The surface this nanobody covered lay mostly near the N-terminus of its target, the pyocin activator protein PrtN from Alteromonadales. It comprised a largely hydrophobic stretch of helix, the loop that follows it, and charged side chains around the edges. Every structure and outcome here was predicted, and none was measured.

Target sequence: MNTAFALLARYGKSELELREICVDYFGITPETANQKAKAHALPVPTFKLRNSERSPTLVKVEDLAAYIDKQHQAAKEEWDLIQAAKY

Starting nanobody: EVQLVESGGGLVQPGGSLTLSCAASGFTVSTYFIAWYRQAPGKKRELVAGIAEDDKGYYDDSVKGRFTISRDNAKNSVYLQMNSLRAEDTAVYYCAREEYDRRRGPYTVWGQGTLVTVSS

Co-folded model of the target and the binder:
């Protein structure tokens, strides 16, 4: 099962509110996440459906999935190097 | 009241086809991720296919190319077309609405299930 499919099964939608996911995936508060989004400083693209401050900042599930997969691949490469050095 | 009612299960020979239907009431299917799960005897319930609100379909690797999920908004229903059925597809199939609540976390509304048996 791919990462985007798993996220859809968890969240039930393809466009995730940044405030719903920022603690779990970025380790930051909603307030900090919003500031970073405005500064283009998050590791994923963000967007709004309406040009309004009240409109929630969103992340596409596929972009979050790609970020998760990238972090996993980097960690796996490091782990593999360490395991090969043990033998 | 939110309800999901599955239908279309039955006995089919290997290589055969079935179409499962999931009729929804109390909510609009086009605004949610609707998924099909299946549970074989003695096994965990597993995610098989899902359709997002933008009509993009998602599939477990074991069913890719054989199963197709679709939605009919006029009938407020989701369908699973199952082709090239195999004995290992034998299971109870459940339709589910997936959602997330900030206070409760993930929340799934389940249908009652419909049995699919693939046997010679």
């Amino acid at each position: 099962m791919n990462t985007a499919f798993a996220l859809l099964a968890r969240y039930g939608k393809s466009e995730l509110e940044l405030r719903e996911i920022c603690v779990d995936y970025f380790g930051i508060t909603p307030e900090t996440a919003n500031q970073k989004a405005k500064a283009h400083a998050l590791p994923v693209p963000t967007f709004k459906l309406r040009n309004s401050e009240r409109s929630p900042t969103l992340v596409k599930v596929e972009d979050l999935a790609a970020y998760i997969d990238k972090q996993h691949q980097a960690a796996k490469e490091e782990w593999d190097l360490i395991q090969a050095a043990k033998y | 009241e939110v309800q999901l009612v599955e239908s279309g299960g039955g006995l089919v020979q290997p290589g055969g086809s079935l179409t499962l239907s999931c009729a929804a009431s109390g909510f609009t299917v086009s605004t949610y991720f609707i998924a099909w799960y299946r549970q074989a005897p003695g096994k965990k319930r597993e995610l098989v296919a899902g359709i997002a609100e933008d009509d993009k379909g998602y599939y477990d690797d074991s069913v890719k190319g054989r199963f197709t999920i679709s939605r009919d908004n006029a009938k407020n229903s989701v369908y699973l077309q199952m082709n090239s059925l195999r004995a290992e597809d034998t299971a109870v199939y459940y339709c589910a609405r997936e959602e997330y609540d900030r206070r409760r976390g993930p929340y799934t509304v389940w249908g009652q299930g419909t049995l699919v048996t693939v046997s010679s």

Numbering runs sequentially along each chain, with no antibody scheme applied. In the starting model, the binder's F33, L47 and Y58 gathered around target F5. CDR2 also made polar contacts with target S14 and E62, while CDR3 lay across target A9, R10, Y11, R19 and E20. Each variant was built on the best design so far, the working design, beginning with this one.

## Variant 1: F33Q+P106D

Relative to the working design, F33Q+P106D made the nanobody a poorer predicted binder. In CDR1, F33 had rested against target F5, L8, A9 and G12, and in CDR3, P106 had leaned on target R10. The variant could not be placed confidently. Putting polar glutamine into a hydrophobic patch was a plausible cost, though the lost proline may also have mattered.

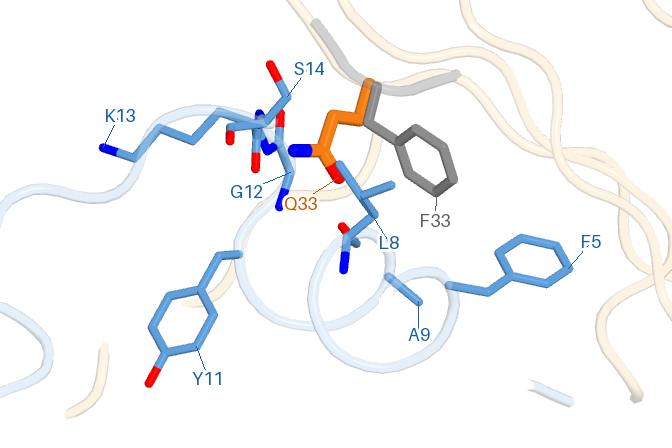
F33Q is overlaid on the earlier pose, with the old side chain gray, the new one orange, and target residues including F5, L8, A9 and G12 blue. The close-ups each come from a single predicted structure, whose polar contacts are dashed; the discussion ignores those that don't recur across predictions.

## Variant 2: Y58F+R102Y

According to the structural model, Y58F+R102Y decreased binding. Y58 in CDR2 had touched target F5 and L8 and hydrogen-bonded to target E62, while R102 in CDR3 had sat against target R19. No reliable pose emerged. Phenylalanine keeps tyrosine's ring but lacks its hydrogen-bonding hydroxyl, a possible explanation that this pair could not isolate.

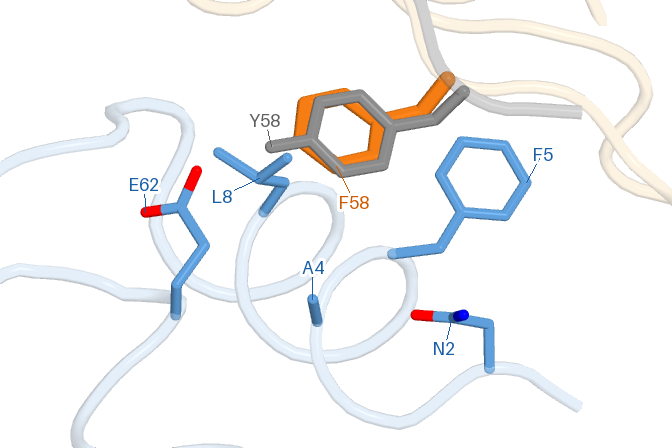
Y58F appears beside target F5, L8 and E62.

## Variant 3: Y58N

Y58N brought a loss in predicted affinity. Asparagine can form hydrogen bonds, but it is much shorter than tyrosine and offers little hydrophobic surface. Although its placement was uncertain, it probably could not both cover target F5 and L8 and reach target E62.

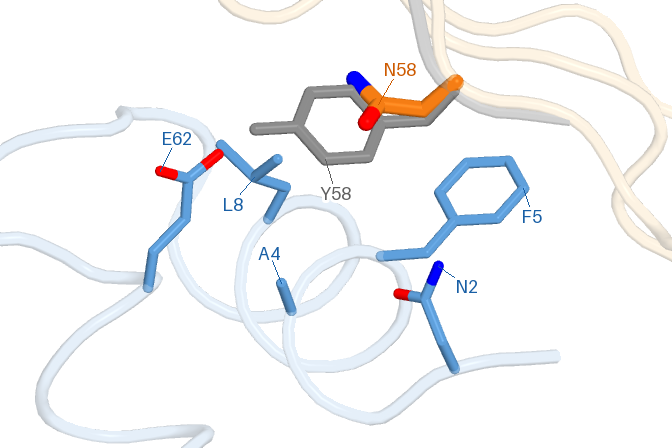
Y58N is superimposed on the earlier pose near target F5, L8 and E62.

## Variant 4: G50D+Y58F+R102L

The computed verdict on G50D+Y58F+R102L was that binding worsened. G50 in CDR2 had only grazed target F5, so aspartate may have pushed a charge against that ring. The binder also lost the Y58 hydroxyl and the arginine beside target R19. Without a dependable pose, these effects could not be separated.

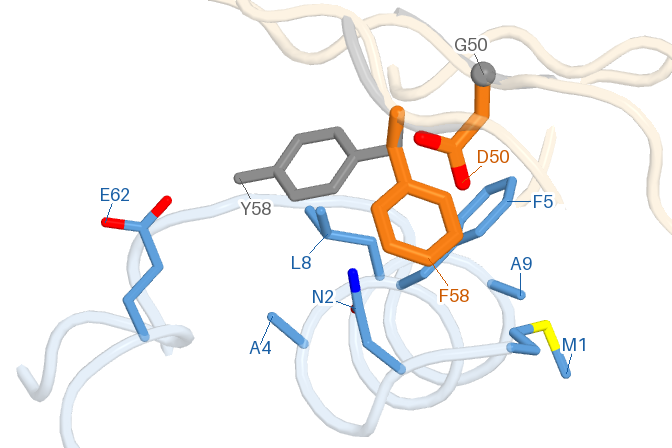
Y58F and G50D are laid onto the earlier pose around target F5, L8 and E62.

## Variant 5: F33Y+Y59F

Compared with the working design, F33Y+Y59F was predicted to bind less well. Y59 in CDR2 had merely brushed target F5, whereas F33 had been nestled against the target helix. An added hydroxyl at position 33 might have been hard to bury, but the variant's contacts were unresolved and either substitution could have contributed.

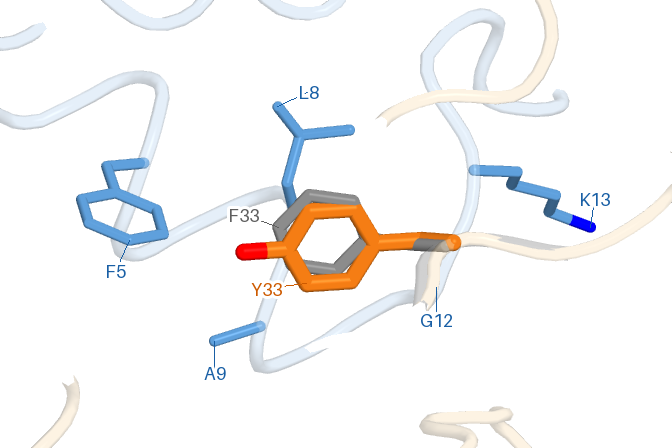
F33Y is set in the earlier pose among target F5, L8, A9 and G12.

## Variant 6: E53T+Y59Q+P106L

In the model, E53T+Y59Q+P106L reduced binding. E53 in CDR2 had hydrogen-bonded to the backbone and side chain of target S14, a job that neutral, branched threonine may do poorly. The other substitutions altered residues beside target F5 and R10, and no trustworthy complex showed which change mattered.

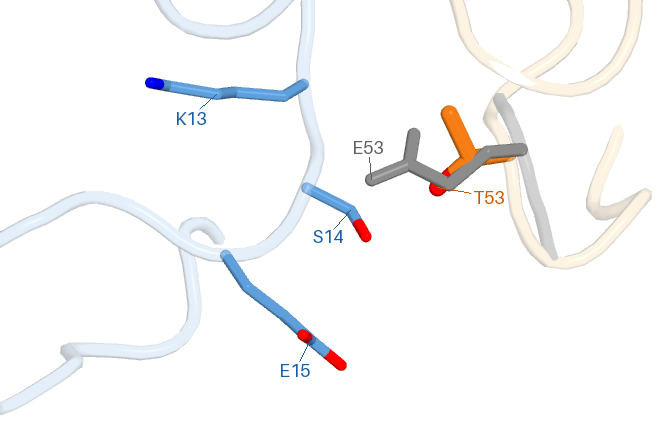
E53T is overlaid on the earlier pose beside target K13, S14 and E15.

## Variant 7: Y58M

With Y58M, predicted affinity fell. Methionine is hydrophobic and might suit target F5 and L8, but it has neither a flat ring nor a hydroxyl for target E62. The pose was uncertain. Together with Y58N, this suggested that neither polarity nor hydrophobicity alone could replace tyrosine.

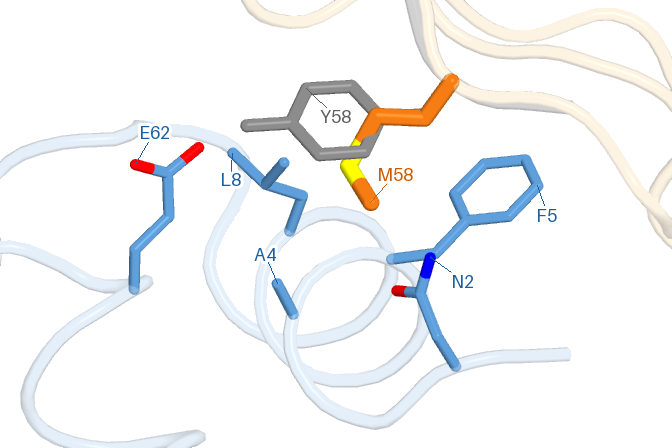
Y58M is placed in the earlier pose next to target F5, L8 and E62.

## Variant 8: E53D+Y58M+R102Q

For E53D+Y58M+R102Q, the verdict was weaker modelled binding. The substitutions shortened the acid facing target S14, removed the tyrosine facing target E62, and neutralized the residue beside target R19. No convincing pose resulted. Y58M had already been harmful alone, so the result said little about its companions, and the starting nanobody remained the working design.

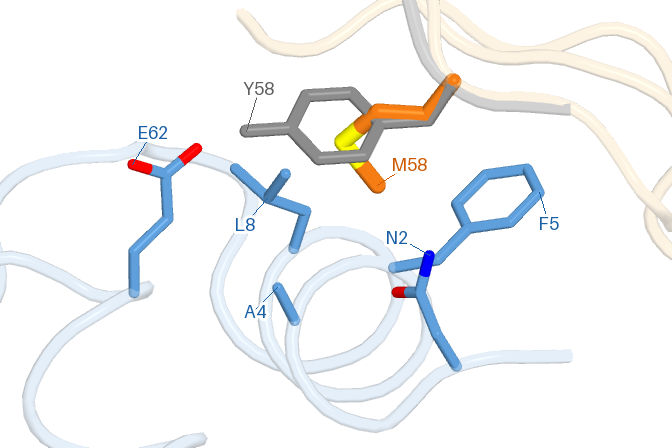
This variant's Y58M is drawn on the earlier pose with target F5, L8 and E62.

## Variant 9: E98S+R102Y

Relative to the working design, E98S+R102Y made the nanobody a better predicted binder. In CDR3, E98 had simply rested on target A9, whereas S98 hydrogen-bonded to that residue's backbone. R102 had held its positive charge close to target R19, also positive, whereas Y102 lay against target E20. The binder's framework residue L47 also gained contact with target A9.

The new hydrogen bond and relief from repulsion were both plausible contributors. Both substitutions were carried forward.

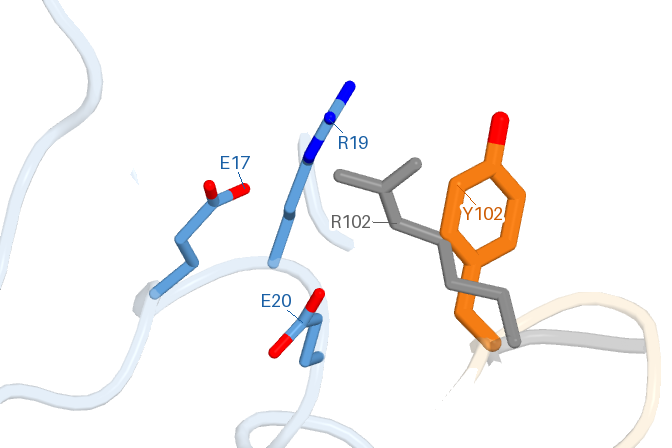
R102Y is shown with target E17, R19 and E20.

## Variant 10: E53D

According to the structural model, E53D increased binding. Aspartate kept the hydrogen bonds to the backbone and side chain of target S14. Elsewhere, binder A52 met target L8 and binder S98 settled against target A9, while binder L47 lost its contact with A9.

Being one methylene shorter, aspartate may have let CDR2 sit closer while preserving the same chemistry. E53D joined the working design.

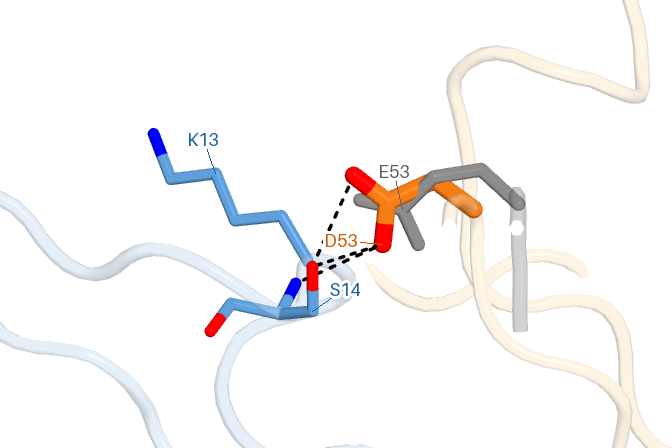
E53D faces target K13 and S14.

## Variant 11: F33Y+Y100F+P106E

F33Y+Y100F+P106E produced a large loss in predicted affinity. Y100 in CDR3 had lain against target Y11 and E20, and P106 against target R10. Glutamate might seem a natural partner for that arginine, but it gives up proline's backbone constraint, and F33Y again added a hydroxyl at the hydrophobic patch. With no credible pose, the cause remained open.

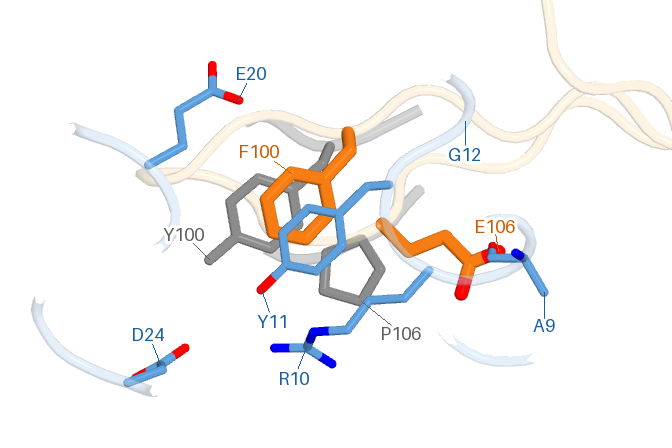
Y100F and P106E are superimposed on the earlier pose near target R10, Y11 and E20.

## Variant 12: D101S

The computed verdict on D101S was that binding held about steady. D101 in CDR3 had made no consistent target contact, and serine only skimmed target E20. Binder Y102 gained a backbone hydrogen bond to E20, but binder S98 and P106 lost their packing against target A9 and R10, respectively. These shifts may have cancelled out, and D101S was not kept.

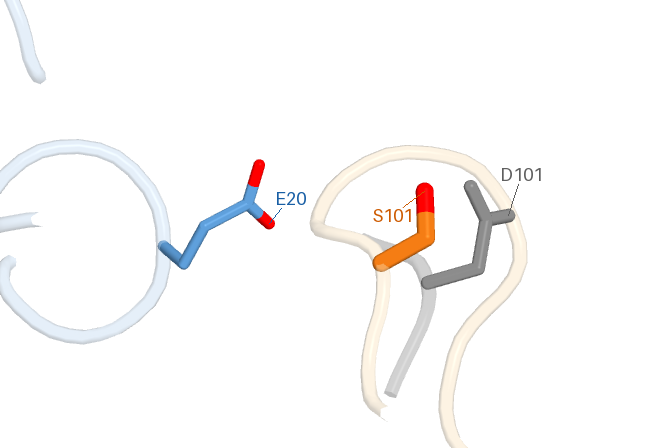
D101S appears alongside target E20.

## Variant 13: F33I+S98T

Against the working design, F33I+S98T was a far poorer predicted binder. F33 had combined helix packing with a backbone-to-backbone hydrogen bond to target G12, and S98 had bonded to the backbone of target A9. Both replacements branch next to the main chain, which might have crowded these close approaches, and isoleucine also removed the aromatic ring. The new contacts could not be established.

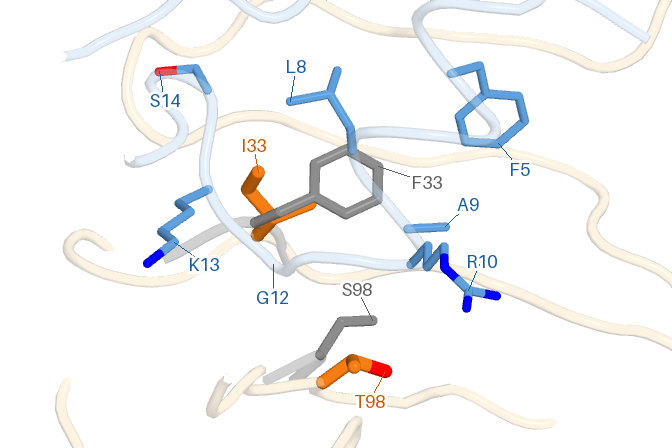
F33I and S98T are shown among target F5, L8, A9 and G12.

## Variant 14: D55G+G57T+Y102I

In the model, D55G+G57T+Y102I strengthened binding. By this stage Y102 had only a glancing contact with target E20, and isoleucine packed against that residue more fully. Positions 55 and 57 in CDR2 made no steady target contact before or after, so any effect there was presumably indirect, perhaps through loop shape. No substitution could be credited alone, and all three were carried forward.

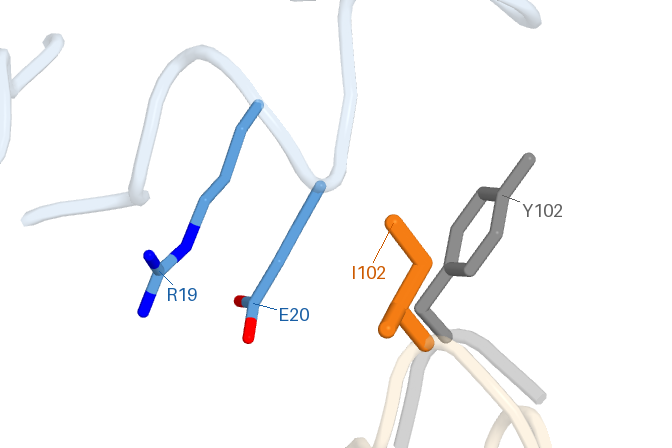
Y102I sits beside target R19 and E20.

## Variant 15: D53Y+P106L

With D53Y+P106L, predicted affinity dropped sharply. D53 had fitted against target K13 and S14 and hydrogen-bonded to the latter, an arrangement that bulky tyrosine was unlikely to reproduce. Leucine also replaced the proline next to target R10. The model found no reliable placement to distinguish these effects.

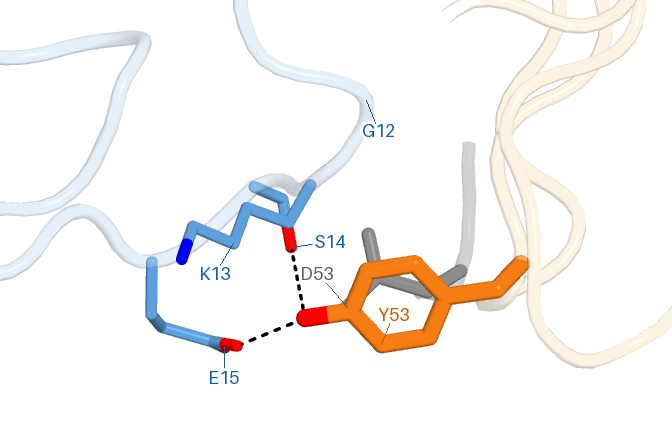
D53Y is drawn with target G12, K13, S14 and E15.

## Variant 16: S98P+I102R+P106F

For S98P+I102R+P106F, the verdict was roughly unchanged modelled binding. P98 still touched target A9 but lost the hydrogen bond, and R102 gave up target E20 and returned a positive charge near target R19. F106, however, reached target Y11 as well as R10. That broader packing may have offset the apparent costs. The working design stayed as it was.

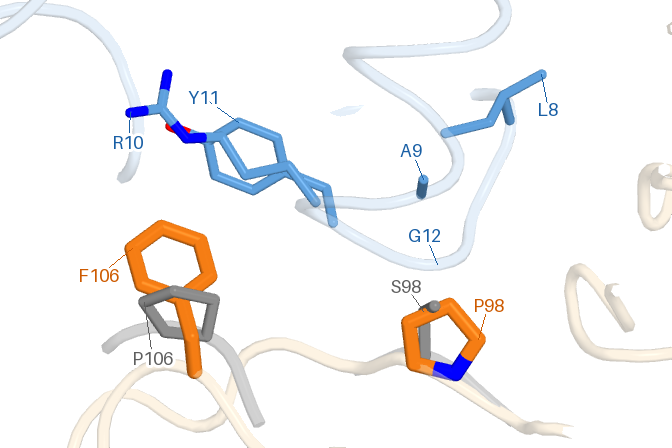
S98P and P106F appear near target A9, R10 and Y11.

## Variant 17: D53Y+K56Y+Y58F

Relative to the working design, D53Y+K56Y+Y58F made the nanobody a much poorer predicted binder. CDR2 lost the acid that bonded to target S14, along with the lysine charge and tyrosine hydroxyl that held target E62 through a salt bridge and a hydrogen bond. The pose was unresolved, but removing these polar groups together was a likely explanation.

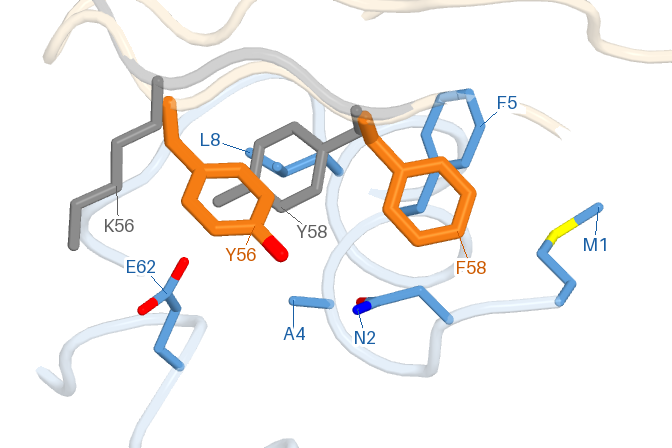
Y58F and K56Y are laid onto the earlier pose near target A4, F5, L8 and E62.

## The final design

The best design was variant 14, which carried E53D+D55G+G57T+E98S+R102I relative to the start. It was predicted to bind far better than the starting nanobody, with moderate confidence in the modelled interface.

Final sequence: EVQLVESGGGLVQPGGSLTLSCAASGFTVSTYFIAWYRQAPGKKRELVAGIADDGKTYYDDSVKGRFTISRDNAKNSVYLQMNSLRAEDTAVYYCARSEYDIRRGPYTVWGQGTLVTVSS

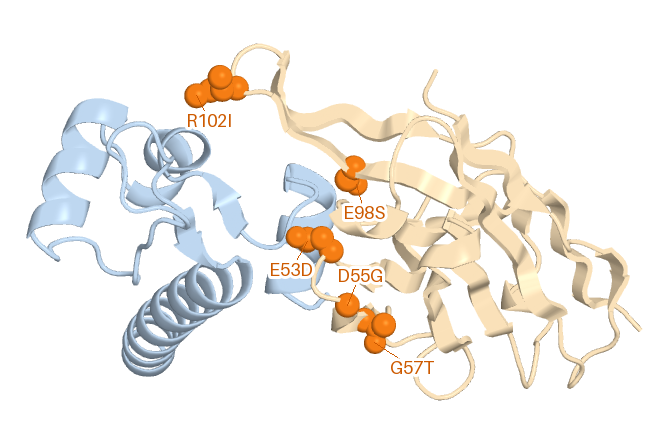
The whole final complex shows the target in pale blue and the binder in pale orange, with side chains that differ from the start as orange spheres.

## What PrtN wanted from a binder

The predictions favored hydrophobic cover for the target helix around F5, L8 and A9, supplied by binder F33 and Y58 with support from L47 and A52. The evidence was clearest for tyrosine at 58, whose ring met the helix while its hydroxyl reached target E62. Every variant that replaced F33 also fared worse, though always alongside other substitutions.

Around that patch, the models favored short polar side chains aimed at the target backbone: aspartate over glutamate at 53 for target S14 and, less conclusively, serine at 98 for target A9. Binder D54 and K56 supplied complementary charges for target K60 and E62. In CDR3, Y100 covered target Y11 and E20, an uncharged residue at 102 met E20, and P106 rested on target R10, with phenylalanine tolerated there in one combination.

The predictions argued against giving up Y58 and, with the caution due to combined substitutions, against added polarity or branching at 33, a bulky ring at 53, stripping away the partners of target E62, or leaving a positive charge beside target R19.